The target was a transcriptional regulator from Mycolicibacterium.

Target sequence: MSHRFQGRCRYCDESFTVSQGDGVFFHLLHCDRCGEAKPIGFEELGELHLRYLESLPNGHCLLDAHRDAYVRVHIAVEPVSTADYRAGVHALAGECGCGGRFRFDAPPRCPVCRSTRITLAQGSGNQSM

Starting binder sequence: MIFESEEELKLFFQLLYFSFYRVSLFYEKKFKEKPSKEIKDKIKEYKNKQKEVKEIAERIFNQ

Backbone model:
């Protein structure tokens, strides 16, 4: 789940908001240099994300299985490997303004010192704002 | 339907969204072959279904 946490840098003690985890309709990538977060929407990915879903076991919507089966006969898509999917997402995400690259495997970073040593604090009283 | 994890529920909404997307592609293909108002209305119908699914899921997950 994509969520906002209150983070504190263990190196420089700065406090800031951390976004982490995918949303329902986007991947959340981080710049591998500065840690800036970038959502990559599944709609933006378009057919690439459809190919990803096709690669999953039971990648059919149970709610409308008969219509889905009929349409799949007429709109076939070739599944994609995980590696090729991730490469395509990285290509769409592109470069950060700082010169780094947005990647699945990049962690969030302190906006002041770029350290990855971040403590995530539970919000005061479970406030989901 | 019982979902054992948040990730299963997310996947369900993705599959539903992209099922409607695929239906819209089917009607877009038919529209290219033979334009008609009926087919154009079907394209709009399924794009609206995509929007509705997305809005519902975003509300459930607070996104």
């Amino acid at each position: 789940m994509s969520h906002r946490f209150q983070g504190r840098c263990r190196y420089c003690d700065e406090s800031f908001t951390v976004s982490q985890g995918d949303g329902v309709f986007f991947h959340l990538l981080h710049c591998d240099r500065c840690g800036e977060a970038k959502p990559i929407g599944f709609e933006e990915l378009g057919e690439l994300h459809l190919r990803y879903l096709e690669s999953l076991p039971n990648g059919h919507c149970l709610l409308d299985a008969h219509r889905d089966a009929y349409v799949r006969v007429h709109i076939a898509v070739e599944p994609v490997s995980t590696a090729d999917y991730r490469a395509g997402v990285h290509a769409l995400a592109g470069e950060c303004g700082c010169g780094g690259r947005f990647r699945f495997d990049a962690p969030p970073r302190c906006p002041v010192c770029r350290s990855t040593r971040i403590t995530l604090a539970q919000g005061s009283g479970n406030q989901s704002m | 339907m019982i979902f054992e994890s948040e990730e299963e529920l997310k996947l369900f909404f993705q599959l539903l969204y992209f099922s409607f997307y695929r239906v819209s592609l089917f009607y877009e293909k038919k529209f290219k072959e033979k334009p008609s108002k009926e087919i154009k209305d079907k394209i709009k119908e399924y794009k609206n279904k995509q929007k509705e699914v997305k809005e519902i899921a975003e509300r459930i997950f607070n996104q």

Every structure and binding outcome described here was computed, not measured in an experiment.

The first trial, Phe13Met, replaced a ring on the binder's first helix that only grazed the target's Val24 and Phe25. Predicted recognition of the target was poorer than in the starting design, which remained the template, the design on which new mutations were made. Methionine brushed only Phe25, and the binder's Val23 and Leu25 lost their contacts with target Val71 and Ile75. The faint local contacts did not explain the loss.

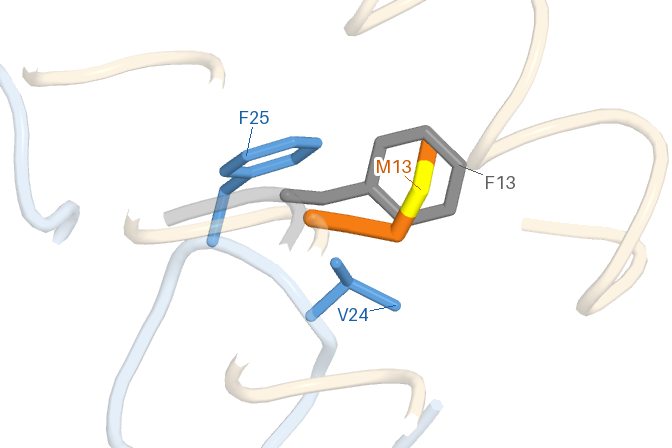
Phe13Met beside target Val24 and Phe25, with the old side chain in gray, the new one in orange and target residues in blue. The close-ups each come from a single predicted structure, whose polar contacts are dashed; the discussion ignores those that don't recur across predictions.

Phe18Ser changed a first-helix residue nestled among the target's Phe42, His49, Leu50 and Leu53. Judged against the template, the variant's modelled hold was looser. Serine hardly reached the histidine and leucines, and binder Gln14 lost its hydrogen bond to target His49. A small polar side chain probably left this largely hydrophobic pocket underfilled.

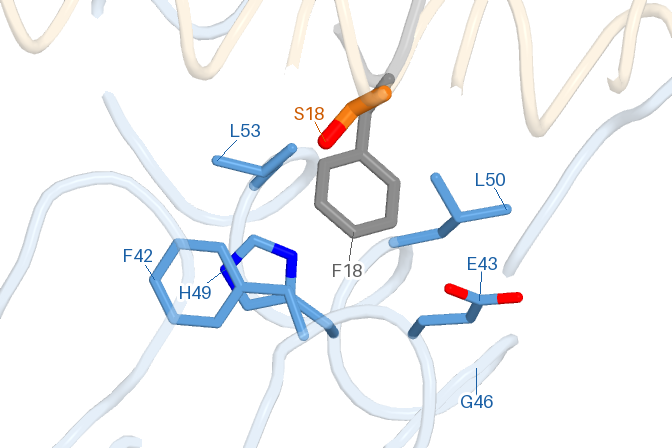
Phe18Ser among target Phe42, His49, Leu50 and Leu53.

Val23Thr altered a first-helix residue that rested against the target's Val71. The variant gained predicted affinity and became the template. Threonine kept that contact and added a hydrogen bond to target Arg67, while binder Ser19 gained one to target Asp68. Threonine is shaped like valine, with a hydroxyl in place of a methyl, so it likely supplied a polar partner without spoiling the fit.

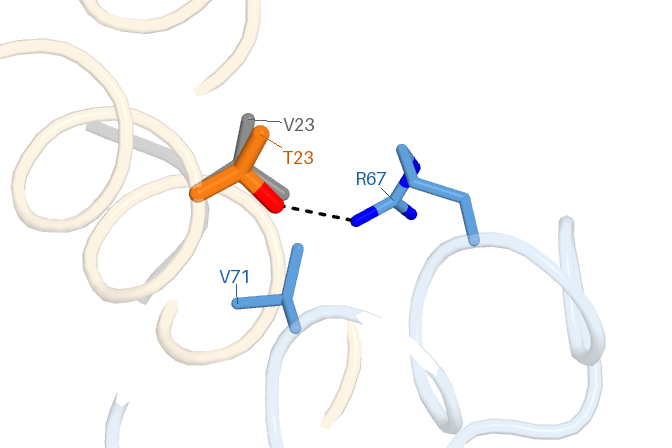
Val23Thr with target Arg67 and Val71.

One turn back, Ser19Ala removed the hydroxyl from a serine that touched the target's Cys61 and hydrogen-bonded to its Arg67 and Asp68. The change was predicted to hurt binding. Alanine still met Cys61 but made neither bond, suggesting that the hydroxyl was the useful part.

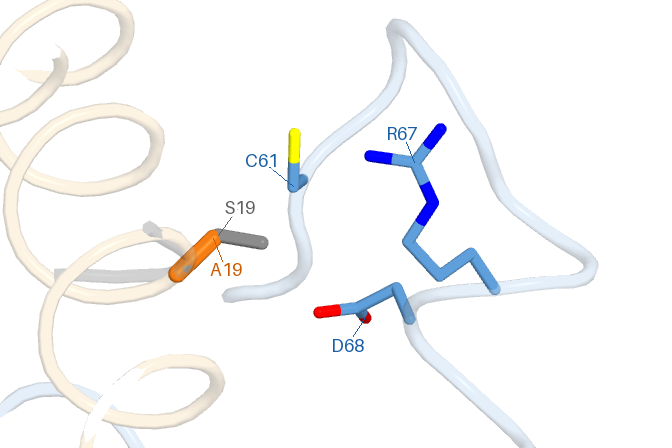
Ser19Ala with target Cys61, Arg67 and Asp68.

Leu25Val shortened a first-helix side chain lying against the target's Ile75. No effect on affinity was expected, and the template kept leucine. Valine also reached Ile75, apparently providing comparable hydrophobic contact.

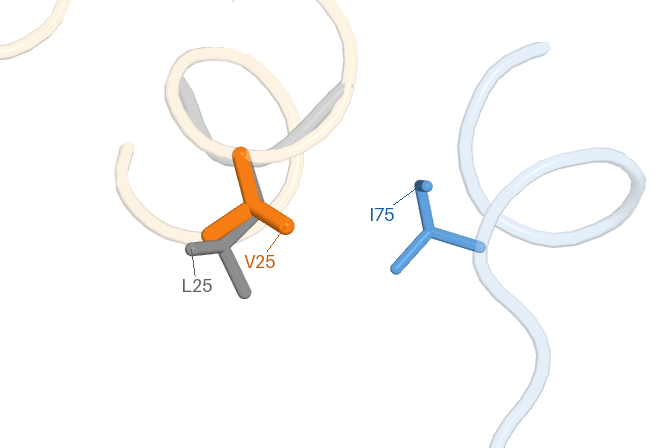
Leu25Val next to target Ile75.

On the second helix, Tyr46Phe took the hydroxyl off a ring that leaned on the target's Arg67. Computed recognition was about equal to the template's, so tyrosine stayed. Phenylalanine made the same contact, implying that the ring alone sufficed.

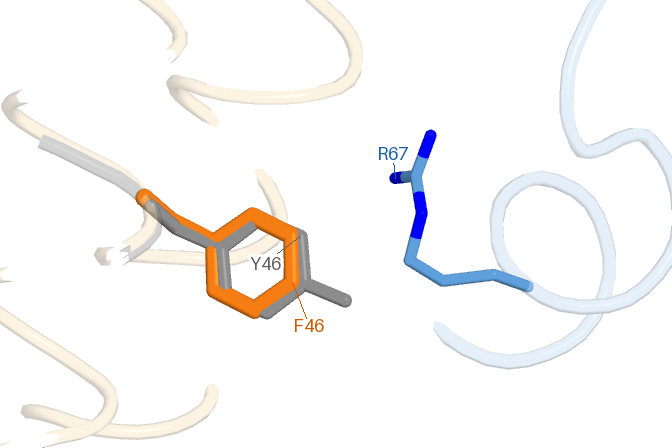
Tyr46Phe next to target Arg67.

Phe26Leu replaced a first-helix ring that met the target's Tyr70, His74 and Ile75. The predicted hold was neither firmer nor looser, and the mutation was set aside. Leucine gave up His74 but kept the other contacts, which may have been the more important ones.

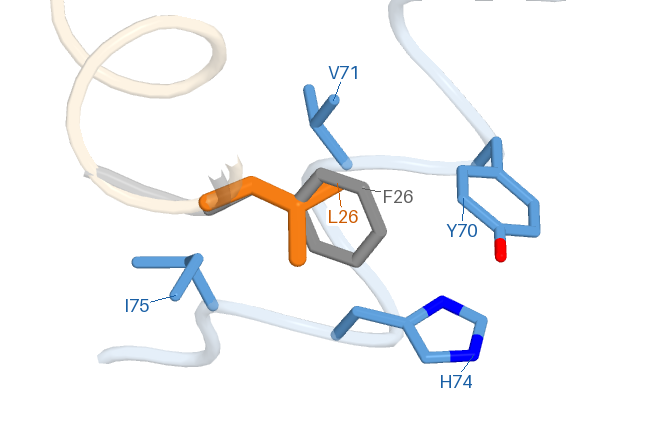
Phe26Leu with target Tyr70, Val71, His74 and Ile75.

Arg22Tyr changed a first-helix arginine that formed a salt bridge with the target's Glu54 and a hydrogen bond to its Ile75 backbone. The arginine also lay along target Val71, Arg72 and Ile75, close to the like charge of Arg72. The variant lost a great deal of predicted affinity. It could not be placed reliably on the target, leaving its contacts unknown, but a rigid, neutral ring was probably a poor substitute for a flexible, charged chain.

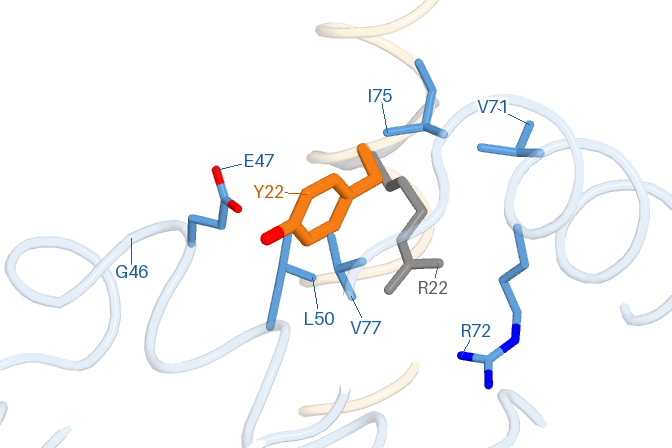
Arg22Tyr, laid onto the template's pose, near target Leu50, Val71, Arg72 and Ile75.

Phe26Tyr added a hydroxyl to the ring beside the target's Tyr70, His74 and Ile75. The change was neutral for modelled binding and was not kept. Tyrosine retained those contacts, reached target Val71 and hydrogen-bonded to Tyr70. The new bond may merely have repaid the cost of taking the hydroxyl out of water.

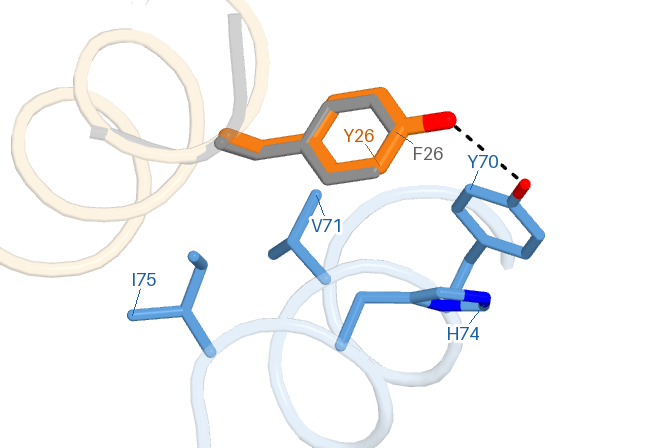
Phe26Tyr with target Tyr70, Val71, His74 and Ile75.

Phe13Trp enlarged the ring that skimmed the target's Val24 and Phe25. The expected effect on affinity was negligible, and phenylalanine stayed. Tryptophan touched the same residues just as lightly. Alongside the methionine result, this hinted at a preference for an aromatic residue, though the contacts did not show why.

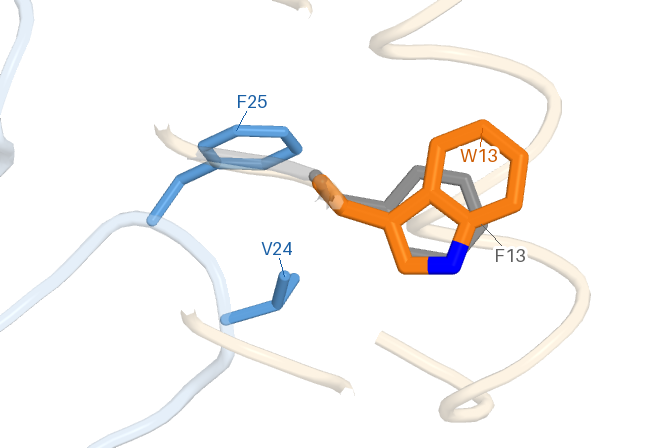
Phe13Trp beside target Val24 and Phe25.

Leu25Met put an unbranched chain in place of the leucine against the target's Ile75. Predicted recognition improved, and the mutation joined Val23Thr in the template. Methionine still touched Ile75. Elsewhere, binder Gln14 gained a hydrogen bond to the target's Val24 backbone, binder Phe18 reached target Gly46, and binder Tyr17 traded its hydrogen bond with target Glu43 for simple contact. The flexible chain may have let the helix settle better, although Leu25Val had gained the same Gln14 bond without benefit.

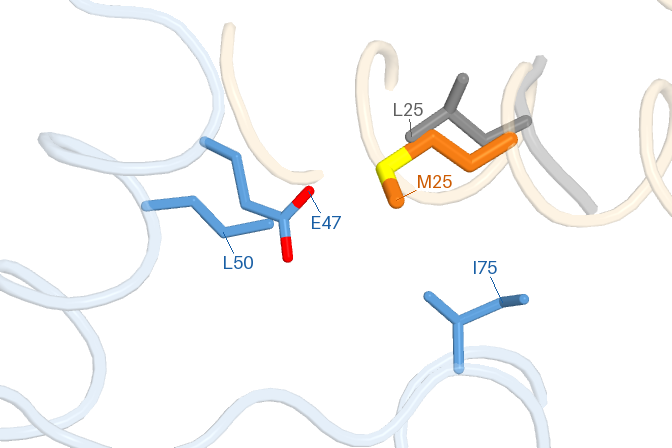
Leu25Met with target Glu47, Leu50 and Ile75.

Phe12His introduced a more polar ring at a first-helix position touching the target's Leu63. The computed hold was about as firm as the template's, so the mutation was left out. Histidine met target Leu62 instead, while the binder's Met1 took over Leu63, perhaps evening out the exchange.

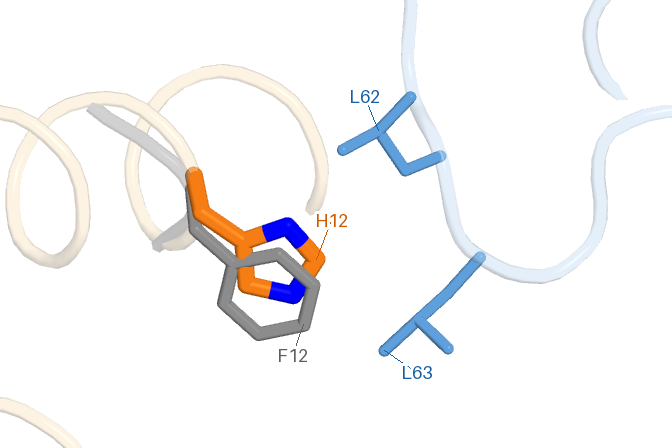
Phe12His with target Leu62 and Leu63.

Arg22Gln substituted a shorter, neutral, polar residue for the arginine linked to the target's Glu54 and Ile75 backbone. The variant's predicted affinity fell sharply. No dependable bound arrangement emerged. Glutamine can donate hydrogen bonds, but presumably lacked the necessary reach and charge.

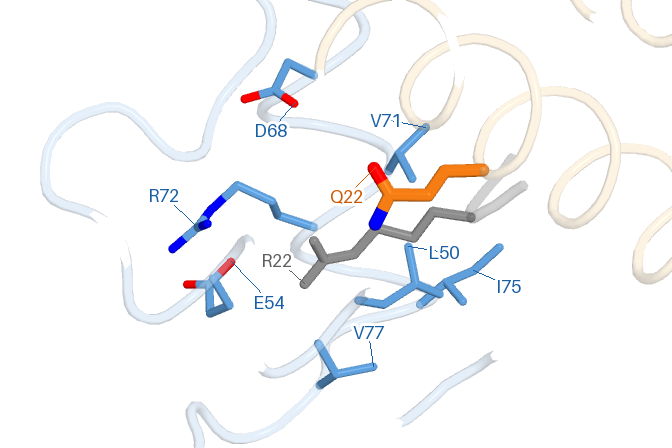
Arg22Gln near target Glu54, Val71, Arg72 and Ile75.

Arg22Met put a long hydrophobic chain where arginine had paired with the target's Glu54 and run along its Val71, Arg72 and Ile75. The change badly hurt modelled binding. Methionine contacted only target Leu50, and binder Ser19 lost its bond to target Asp68. With aromatic, polar and hydrophobic replacements all faring poorly, arginine's charged, hydrogen-bonding tip looked essential, despite the positive charge nearby.

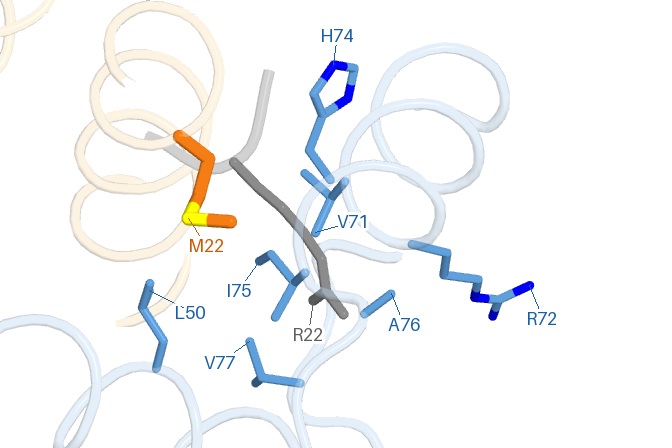
Arg22Met near target Leu50, Val71, Arg72 and Ile75.

Early in the first helix, Glu6Gln neutralized a residue in contact with the target's Met1. No effect on affinity was predicted, and the template was unchanged. Glutamine made only glancing contact with that methionine, suggesting that neither the charge nor a close fit mattered much.

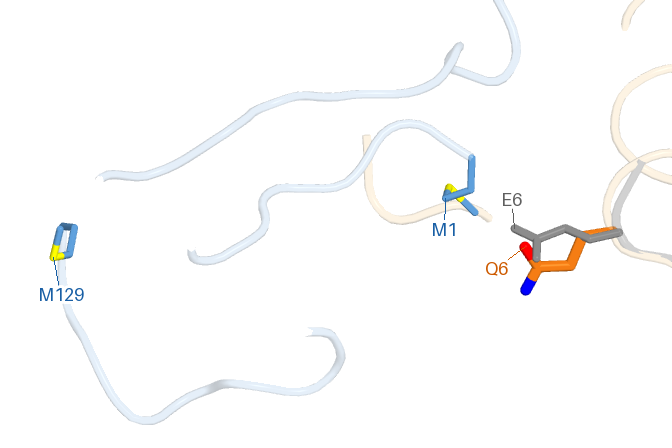
Glu6Gln with target Met1 and Met129.

Glu6Ser shortened the same side chain beside the target's Met1. Modelled recognition roughly matched the template's, and glutamate again stayed. Serine had no lasting contact with the target, so this position probably contributed little.

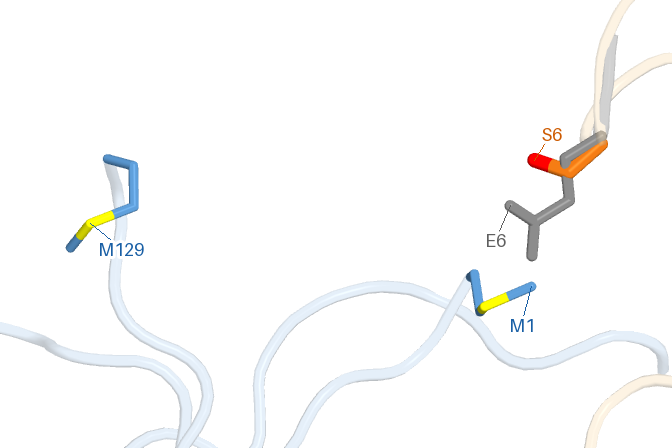
Glu6Ser with target Met1 and Met129.

Gln14Val replaced a first-helix residue that hydrogen-bonded to the target's Val24 backbone and His49 and touched its Phe42 and Leu53. The expected hold was neither firmer nor looser, and glutamine was retained. Valine lost those bonds but sat against target Val24, Phe25, Phe42 and Leu53. Hydrophobic contact seemingly made up the difference.

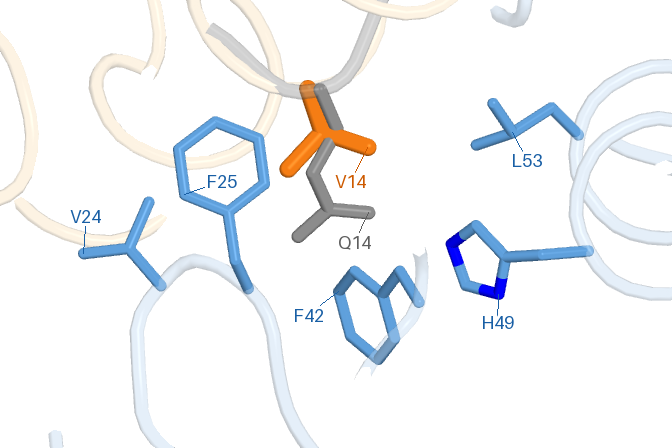
Gln14Val among target Val24, Phe25, Phe42, His49 and Leu53.

Ser19Leu brought a larger, nonpolar residue to the site where serine touched the target's Cys61 and bonded to its Arg67 and Asp68. The variant lost predicted affinity. Leucine contacted all of these and target Asp64, but the hydrogen bonds disappeared. As with alanine, the likely problem was leaving charged target residues without their polar partner.

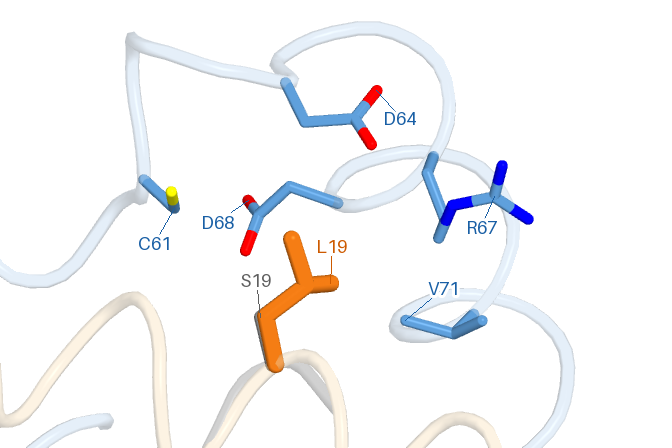
Ser19Leu with target Cys61, Asp64, Arg67 and Asp68.

Leu15Arg placed a charge on the first helix where leucine had rested against the target's Leu53 and Gly59. The change was predicted to help binding and was carried forward. Arginine gave up Leu53, kept Gly59 and hydrogen-bonded to the backbone of target Pro57 and Asn58, while binder Arg22 reached target Val77. Loops often expose backbone carbonyls, and arginine's long reach and hydrogen-bond donors probably suited those here.

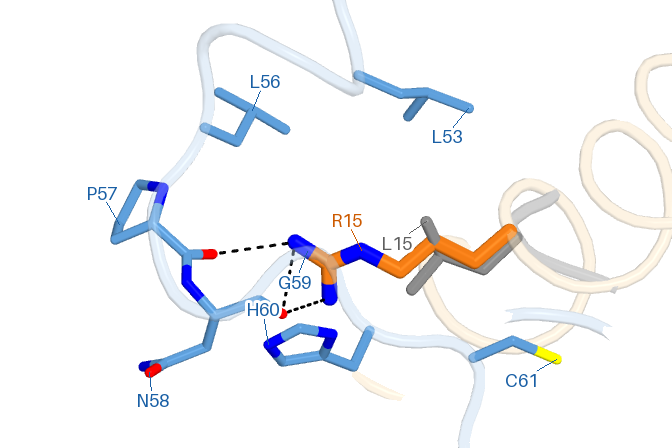
Leu15Arg with target Leu53, Pro57, Asn58 and Gly59.

The best design combined Leu15Arg, Val23Thr and Leu25Met. Its predicted binding was far better than the starting design's, and its interface was modelled with confidence.

Final binder sequence: MIFESEEELKLFFQRLYFSFYRTSMFYEKKFKEKPSKEIKDKIKEYKNKQKEVKEIAERIFNQ

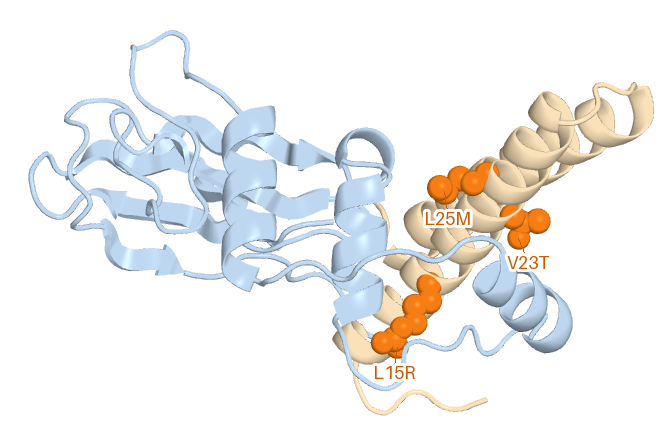
The whole final complex, with the target in pale blue, the binder in pale orange and the side chains changed by Leu15Arg, Val23Thr and Leu25Met as orange spheres.

For this target, the predictions favored a first helix that combined a hydrophobic anchor with well-placed polar groups. The strongest preference was for arginine at binder position 22, reaching the target's Glu54 and Ile75 backbone. Position 18 called for a bulky hydrophobic residue such as phenylalanine among target Phe42, His49, Leu50 and Leu53. Small hydroxyl-bearing residues, serine at 19 and threonine at 23, suited the target's Arg67 and Asp68 patch. Arginine at 15 suited the target's loop backbone at Pro57 and Asn58, and methionine was the best residue tried at 25.

Binder positions 6, 12, 14, 26 and 46 tolerated the replacements tried without any predicted gain. The predictions argued against replacing Arg22 with a neutral residue, making position 18 small and polar, putting a nonpolar residue at 19, or giving up the aromatic ring at 13.